Q: The target is a type II toxin-antitoxin system RelE/ParE family toxin: MNQITFTRRALRDIKKLSLESQHRTELTIDALFDDVRAGDSLHGKWEGYWKLRAGDYRIIYLIKDESHVEIQYVRHRRKAYQRR

The starting design is a 72-residue minibinder: MAKKKKKKLTPEDKAELRKKAEEALEKAKKTGQIGNIIKQLWRLARENFYSKEAFDLAMEIAEELLEEAKKQ

Where do they meet?

A: The binder's second and third helices face a target strand carrying Ile4 and Phe6, and target helices carrying Leu11, Ile14, Ile29 and Phe33. Around this nonpolar surface lie the target's Lys15, Gln22, His23, Glu26 and Asp30. Every structure and outcome here is computed rather than measured.

Q: Binder Asn36 hydrogen-bonds to the backbone of target Asn2 and Ile4, Phe55 rests on target Ile14 and Lys15, and Asp56 grazes that lysine. What would you anticipate from Asn36→Asp + Phe55→Ala + Asp56→Glu?

A: A large predicted decline, with no reliable placement on the target. Losing an amide donor and an aromatic ring could both matter, but the swaps cannot be judged separately.

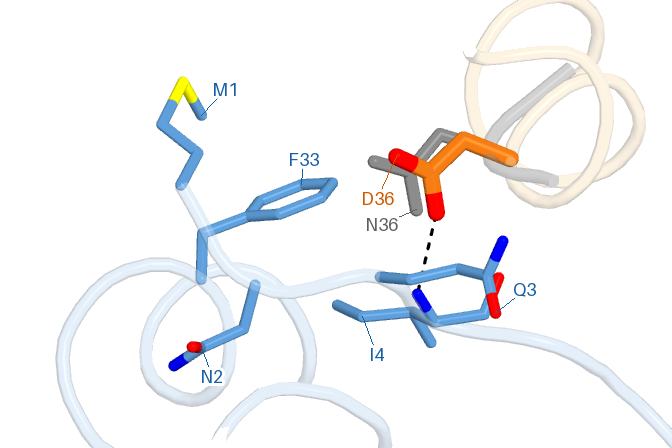
Asn36→Asp is shown near target Asn2, Gln3 and Ile4, with the old side chain gray, the new one orange and target residues blue. Dashes in these pictures mark polar contacts in a single prediction; the text follows the consensus of the predictions, so the two can differ.

Q: Binder Gly35, in the second helix, skims the target strand from Gln3 to Thr5. Does Gly35→Ile help or harm?

A: It harms predicted binding. Isoleucine does lean against target Gln3 and Thr5, but its bulk may hinder the helix's close approach.

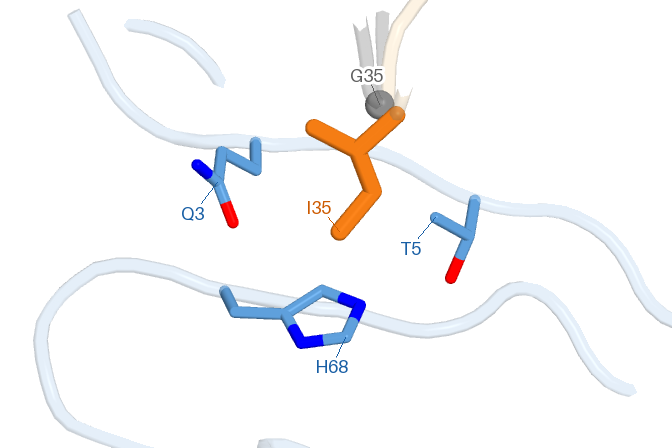
Gly35→Ile appears beside target Gln3 and Thr5.

Q: Binder Lys39 forms salt bridges with target Glu26 and Asp30, and both it and Trp42 touch target Phe6 and Ile29. Is Lys39→Trp + Trp42→Phe + Asp56→Glu harmful or helpful?

A: Very harmful in the prediction, which finds no dependable complex. Lost charge pairing and rearranged bulk are possible causes, though neither is isolated.

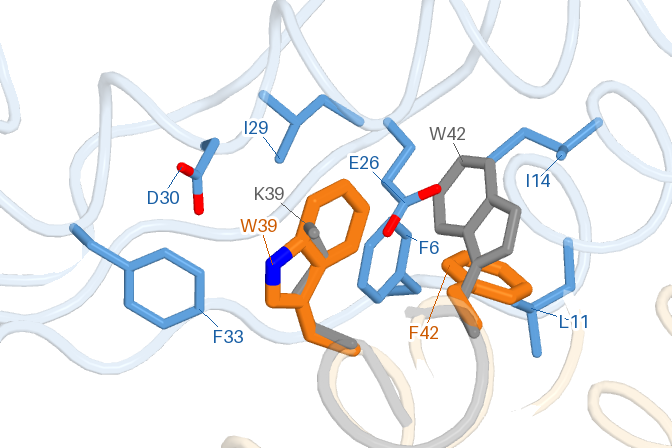
Lys39→Trp and Trp42→Phe are shown with target Phe6, Glu26 and Ile29.

Q: Binder Arg46 touches target His23 and pairs with target Glu26, while Ser51, in a loop, brushes target Leu19. With Lys39→Leu + Arg46→Lys + Ser51→Asp, would binding suffer?

A: Yes, it is predicted to. Leu39 meets target Ile4, Phe6, Ile29 and Phe33 but cannot form salt bridges. Lys46 keeps the bridge to target Glu26, binder Arg43 gains one to target Asp30, and Asp51 stays peripheral. These contacts single out no culprit.

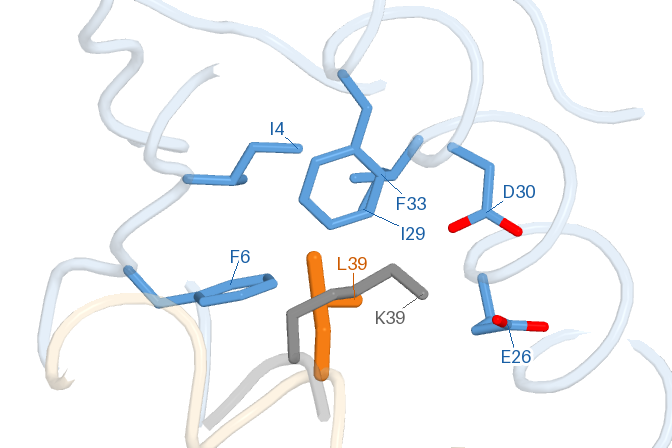
Lys39→Leu appears among target Ile4, Phe6, Ile29 and Phe33.

Q: Binder Trp42 spreads across target Phe6, Ile14, Gln22, Thr25, Glu26 and Ile29. Would you expect Trp42→Lys alone to loosen the hold?

A: Yes, the predicted hold loosens greatly, and the binder's position becomes uncertain. A charged amine probably suits this largely nonpolar patch poorly.

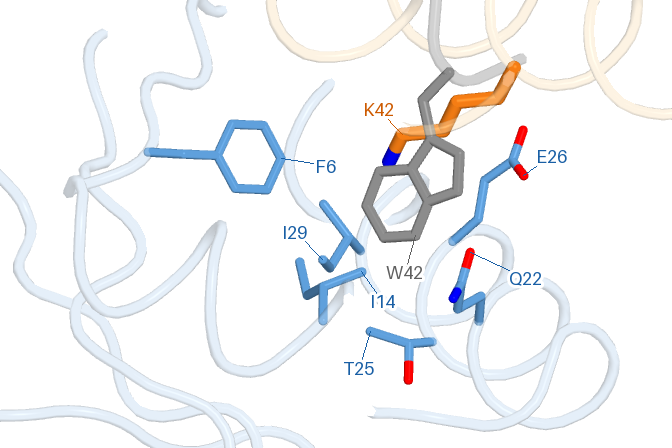
Trp42→Lys is shown against target Phe6, Ile14 and Ile29.

Q: Binder Ile38 sits on target Phe6 and Leu11, and Lys52, in the third helix, hydrogen-bonds to the backbone of target Lys15 and Leu17. Is Ile38→Trp + Lys52→Glu predicted to strengthen or weaken binding?

A: To weaken it sharply, leaving no trustworthy arrangement. Tryptophan may be too large, and glutamate cannot donate those hydrogen bonds. Either could be responsible.

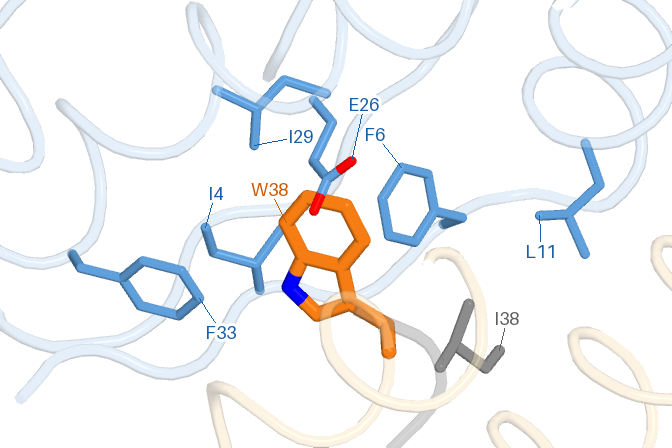
Ile38→Trp appears near target Phe6 and Leu11.

Q: Binder Glu60, also in the third helix, has no consistent target contact. What do you anticipate from Glu60→Asp?

A: Essentially no predicted change. Asp60 pairs with target Lys15 and binder Glu67 with target Arg8, but binder Phe55 loses its packing on target Ile14 and Lys15. Gains and losses may cancel, and the swap is not kept.

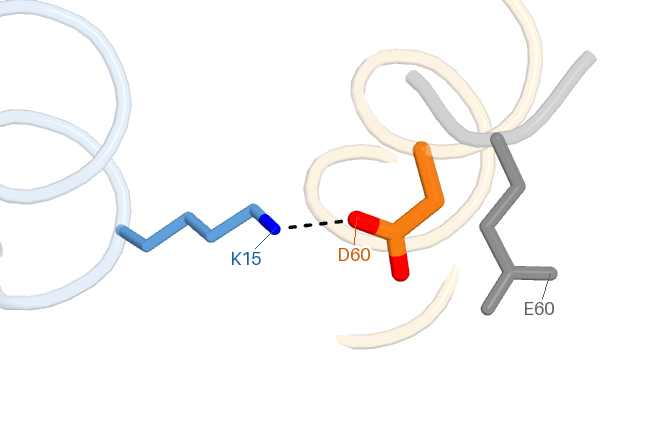
Glu60→Asp is shown with target Lys15.

Q: Ile38→Glu + Lys39→Trp + Asp56→Glu changes two neighbours of target Phe6 and one of target Lys15. Plainly, does it help or harm?

A: It harms modelled binding. Trp39 covers target Phe6, Ile29 and Phe33, and Glu56 touches target Lys15, but position 39's salt bridges disappear and Glu38 misses target Leu11. Charge beside a nonpolar surface may contribute, though no swap is isolated.

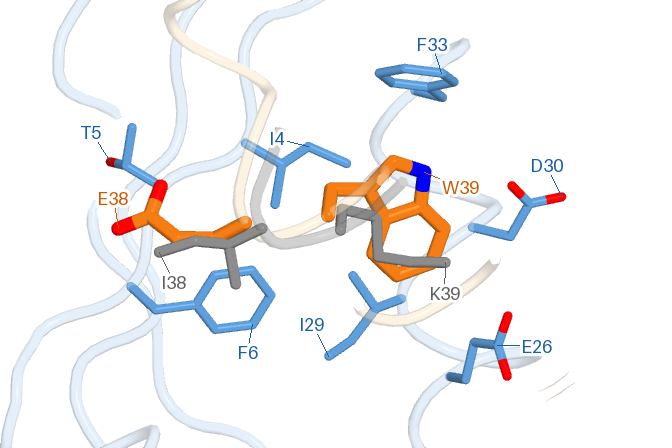
Lys39→Trp and Ile38→Glu appear with target Phe6, Ile29 and Phe33.

Q: Lys39→Ile + Trp42→Met + Phe55→Val replaces the salt-bridging lysine and both aromatic residues lying on target Ile14. Is this variant predicted to strengthen or weaken binding?

A: To strengthen it, and it replaces the start as the working design. Ile39 retains contact with target Phe6, Glu26, Ile29 and Phe33, while Met42 and Val55 make only glancing contacts. Binder Asp56 gains a hydrogen bond to target Gln22, and binder Met59 reaches target Ile14. Smaller nonpolar side chains may let the helices settle differently, but the credit belongs to the set.

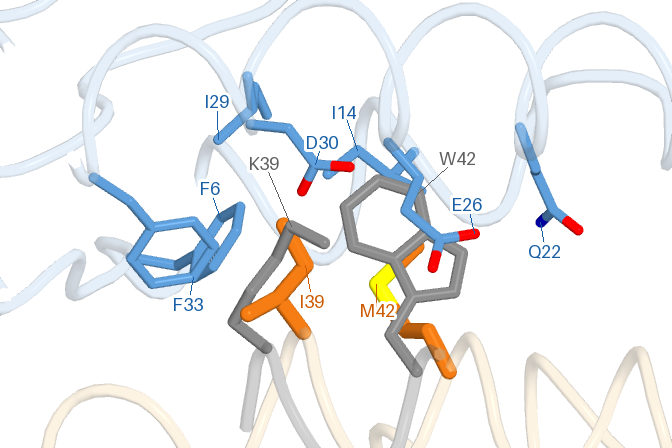
Lys39→Ile and Trp42→Met are shown with target Phe6, Ile14, Ile29 and Phe33.

Q: Binder Arg46 now touches target Leu19, hydrogen-bonds to target His23 and pairs with target Glu26. Is Arg46→Phe harmful or helpful?

A: Neither, as the prediction is roughly neutral. The ring lies against target Leu19, Gln22, His23 and Glu26, perhaps making up in packing for the lost polar bonds. Arginine stays.

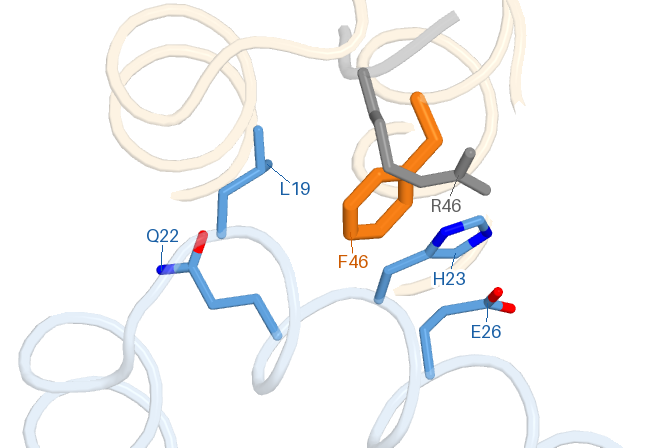
Arg46→Phe appears beside target Leu19, Gln22, His23 and Glu26.

Q: Binder Arg43 leans on target Glu26, and Lys52 still bonds to the target backbone. Would binding suffer with Arg43→Ser + Lys52→Arg?

A: Yes, predicted binding suffers badly. Yet Arg52 keeps the bonds to target Lys15 and Leu17, and Ser43's backbone bonds to target Glu26, so the contacts explain little. Removing positive charge near the target's acidic residues is one possible cause.

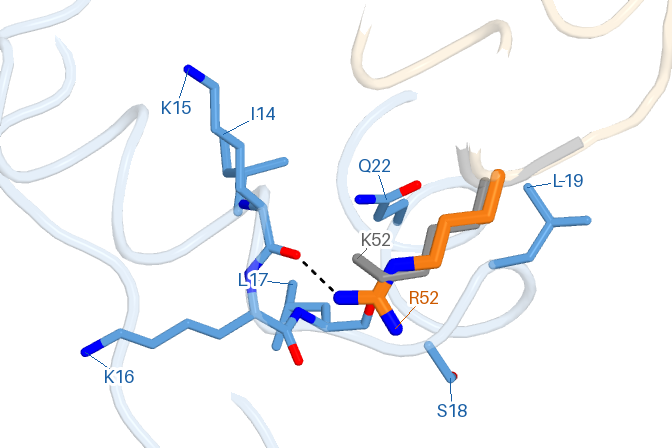
Lys52→Arg is shown near target Lys15 and Leu17.

Q: Binder Asp56 touches target Lys15 and hydrogen-bonds to target Gln22. Would Asp56→Asn loosen the hold?

A: No, the computed hold is about unchanged. Asparagine preserves both contacts, which suggests the charge is dispensable. Its extra bond to the backbone of target Lys15 brings no clear gain, and aspartate stays.

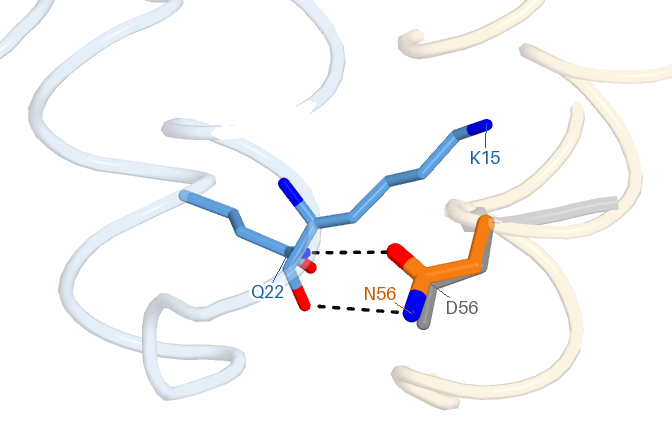
Asp56→Asn appears with target Lys15 and Gln22.

Q: Binder Ile38 still rests on target Phe6 and Leu11. Is Ile38→Lys predicted to strengthen or weaken binding?

A: To weaken it greatly. Lysine touches both residues and even bonds to the backbone of target Phe6, but taking its charge out of water probably costs more than that bond repays.

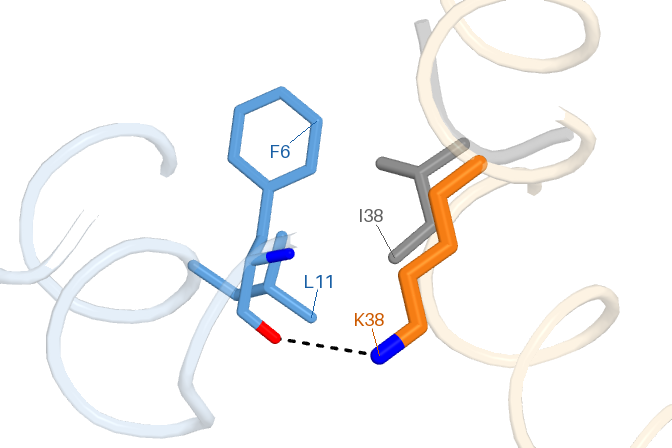
Ile38→Lys is shown against target Phe6 and Leu11.

Q: Binder Ser51 only brushes target Leu19. What would you anticipate from Ser51→Asp by itself?

A: A decline in predicted binding. Aspartate makes equally little contact, while binder Arg43 trades packing on target Glu26 for a backbone hydrogen bond. The contacts give no clear explanation.

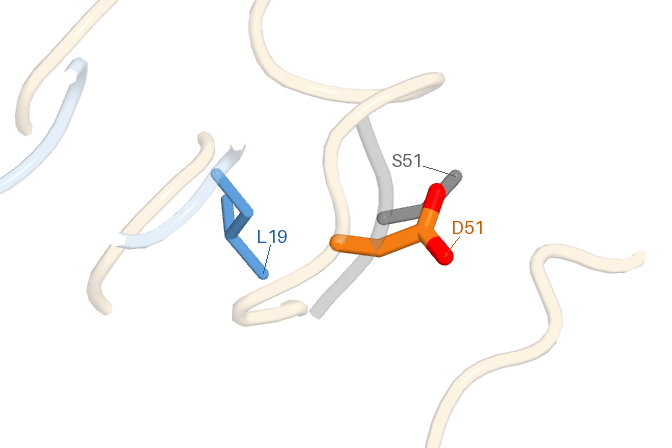
Ser51→Asp appears near target Leu19.

Q: Binder Tyr50, in the same loop, now grazes target Leu19, and Met59, in the third helix, touches target Ile14 and Lys15. Does Tyr50→Asn + Met59→Ile help or harm?

A: It helps predicted binding, and both swaps join the working design. Ile59 meets target Leu11 and Lys15, while Asn50 remains marginal. A branched side chain may fit that target helix better, though neither swap is assessed alone.

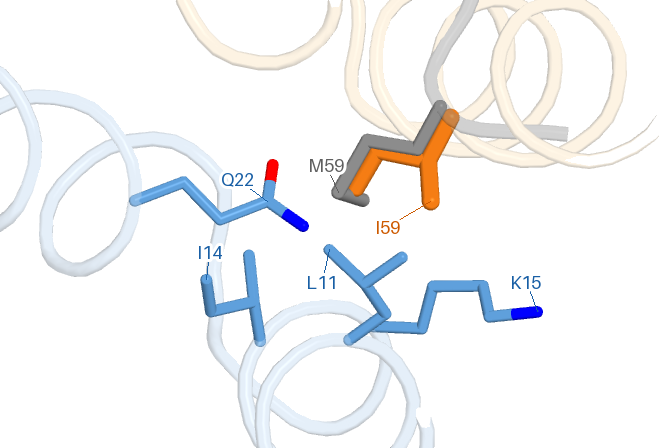
Met59→Ile is shown with target Leu11, Ile14 and Lys15.

Q: Ile38→Pro changes the contact with target Phe6 and Leu11, early in the binder's second helix. Is it harmful or helpful?

A: Helpful in the prediction, so it is carried forward. Pro38 keeps only target Phe6, which binder Met42 now also reaches. Binder Gln33 and Gly35 gain hydrogen bonds to target Met1 and Gln3, respectively, although Asn36 loses its bond to target Asn2. Proline is often tolerated in a helix's first turn, and its compact, uncharged ring may let the binder sit closer to the strand.

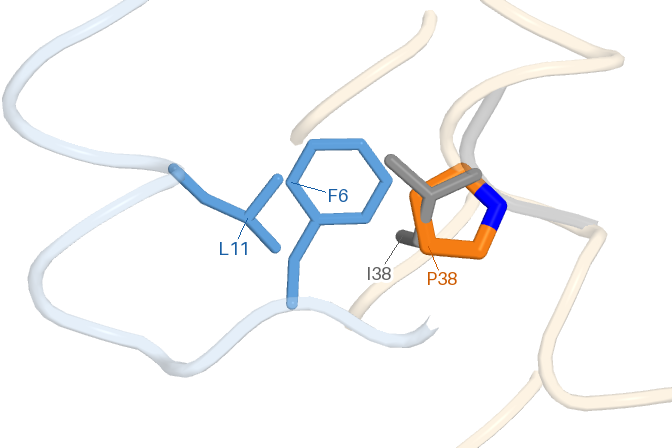
Ile38→Pro appears beside target Phe6 and Leu11.

Q: Binder Arg46 still bonds to target His23 and Glu26, and Glu60 just reaches target Lys15. Would binding suffer with Arg46→Phe + Glu60→Asp?

A: No, it is predicted to hold steady. Phe46 covers target Leu19, Gln22, His23 and Glu26, and Asp60 forms a salt bridge with target Lys15. As with each swap earlier, the exchange seems even, and neither is kept.

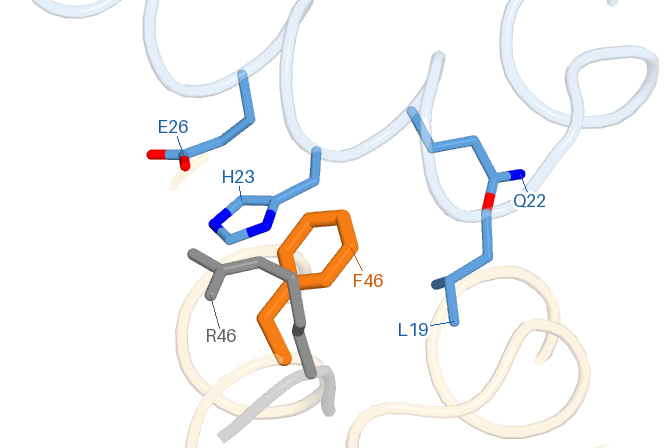
Arg46→Phe is shown among target Leu19, Gln22, His23 and Glu26.

Q: Which design comes out best overall?

A: The one carrying Ile38→Pro + Lys39→Ile + Trp42→Met + Tyr50→Asn + Phe55→Val + Met59→Ile. Its modelled interface is confident, and its predicted binding is far better than the start's.

Its sequence is: MAKKKKKKLTPEDKAELRKKAEEALEKAKKTGQIGNIPIQLMRLARENFNSKEAVDLAIEIAEELLEEAKKQ

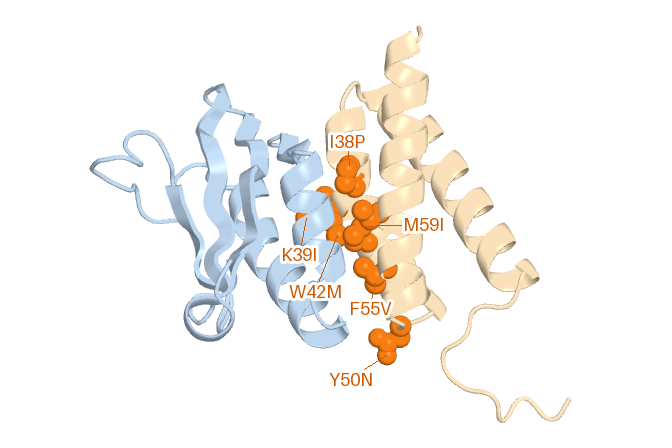
The whole final complex shows the target in pale blue and the binder in pale orange, with side chains that differ from the start as orange spheres.

Q: What does this target want from a binder?

A: The predictions favor a nonpolar centre of modestly sized side chains. Binder Pro38, Ile39 and Met42 gather around target Phe6, with Ile39 extending to target Ile29 and Phe33. Binder Ile59 covers target Leu11, Ile14 and Lys15, and Val55 meets target Gln22.

Around that centre, the favored design has polar contacts. Binder Gly35 and Asn36 hydrogen-bond to the target strand, Arg43 pairs with target Glu26 and Asp30, and Lys52 donates bonds to the backbone of target Lys15 and Leu17. Binder position 56 reaches target Gln22 as aspartate or asparagine, position 46 accepts arginine or phenylalanine, and position 60 takes either acidic residue.

The predictions disfavor lysine at binder positions 38 and 42, isoleucine's bulk at 35 and aspartate at 51. Tryptophan at 38 or 39, and replacements for Asn36, Arg43 or Lys52, appear only in losing combinations, so the case against each is less certain.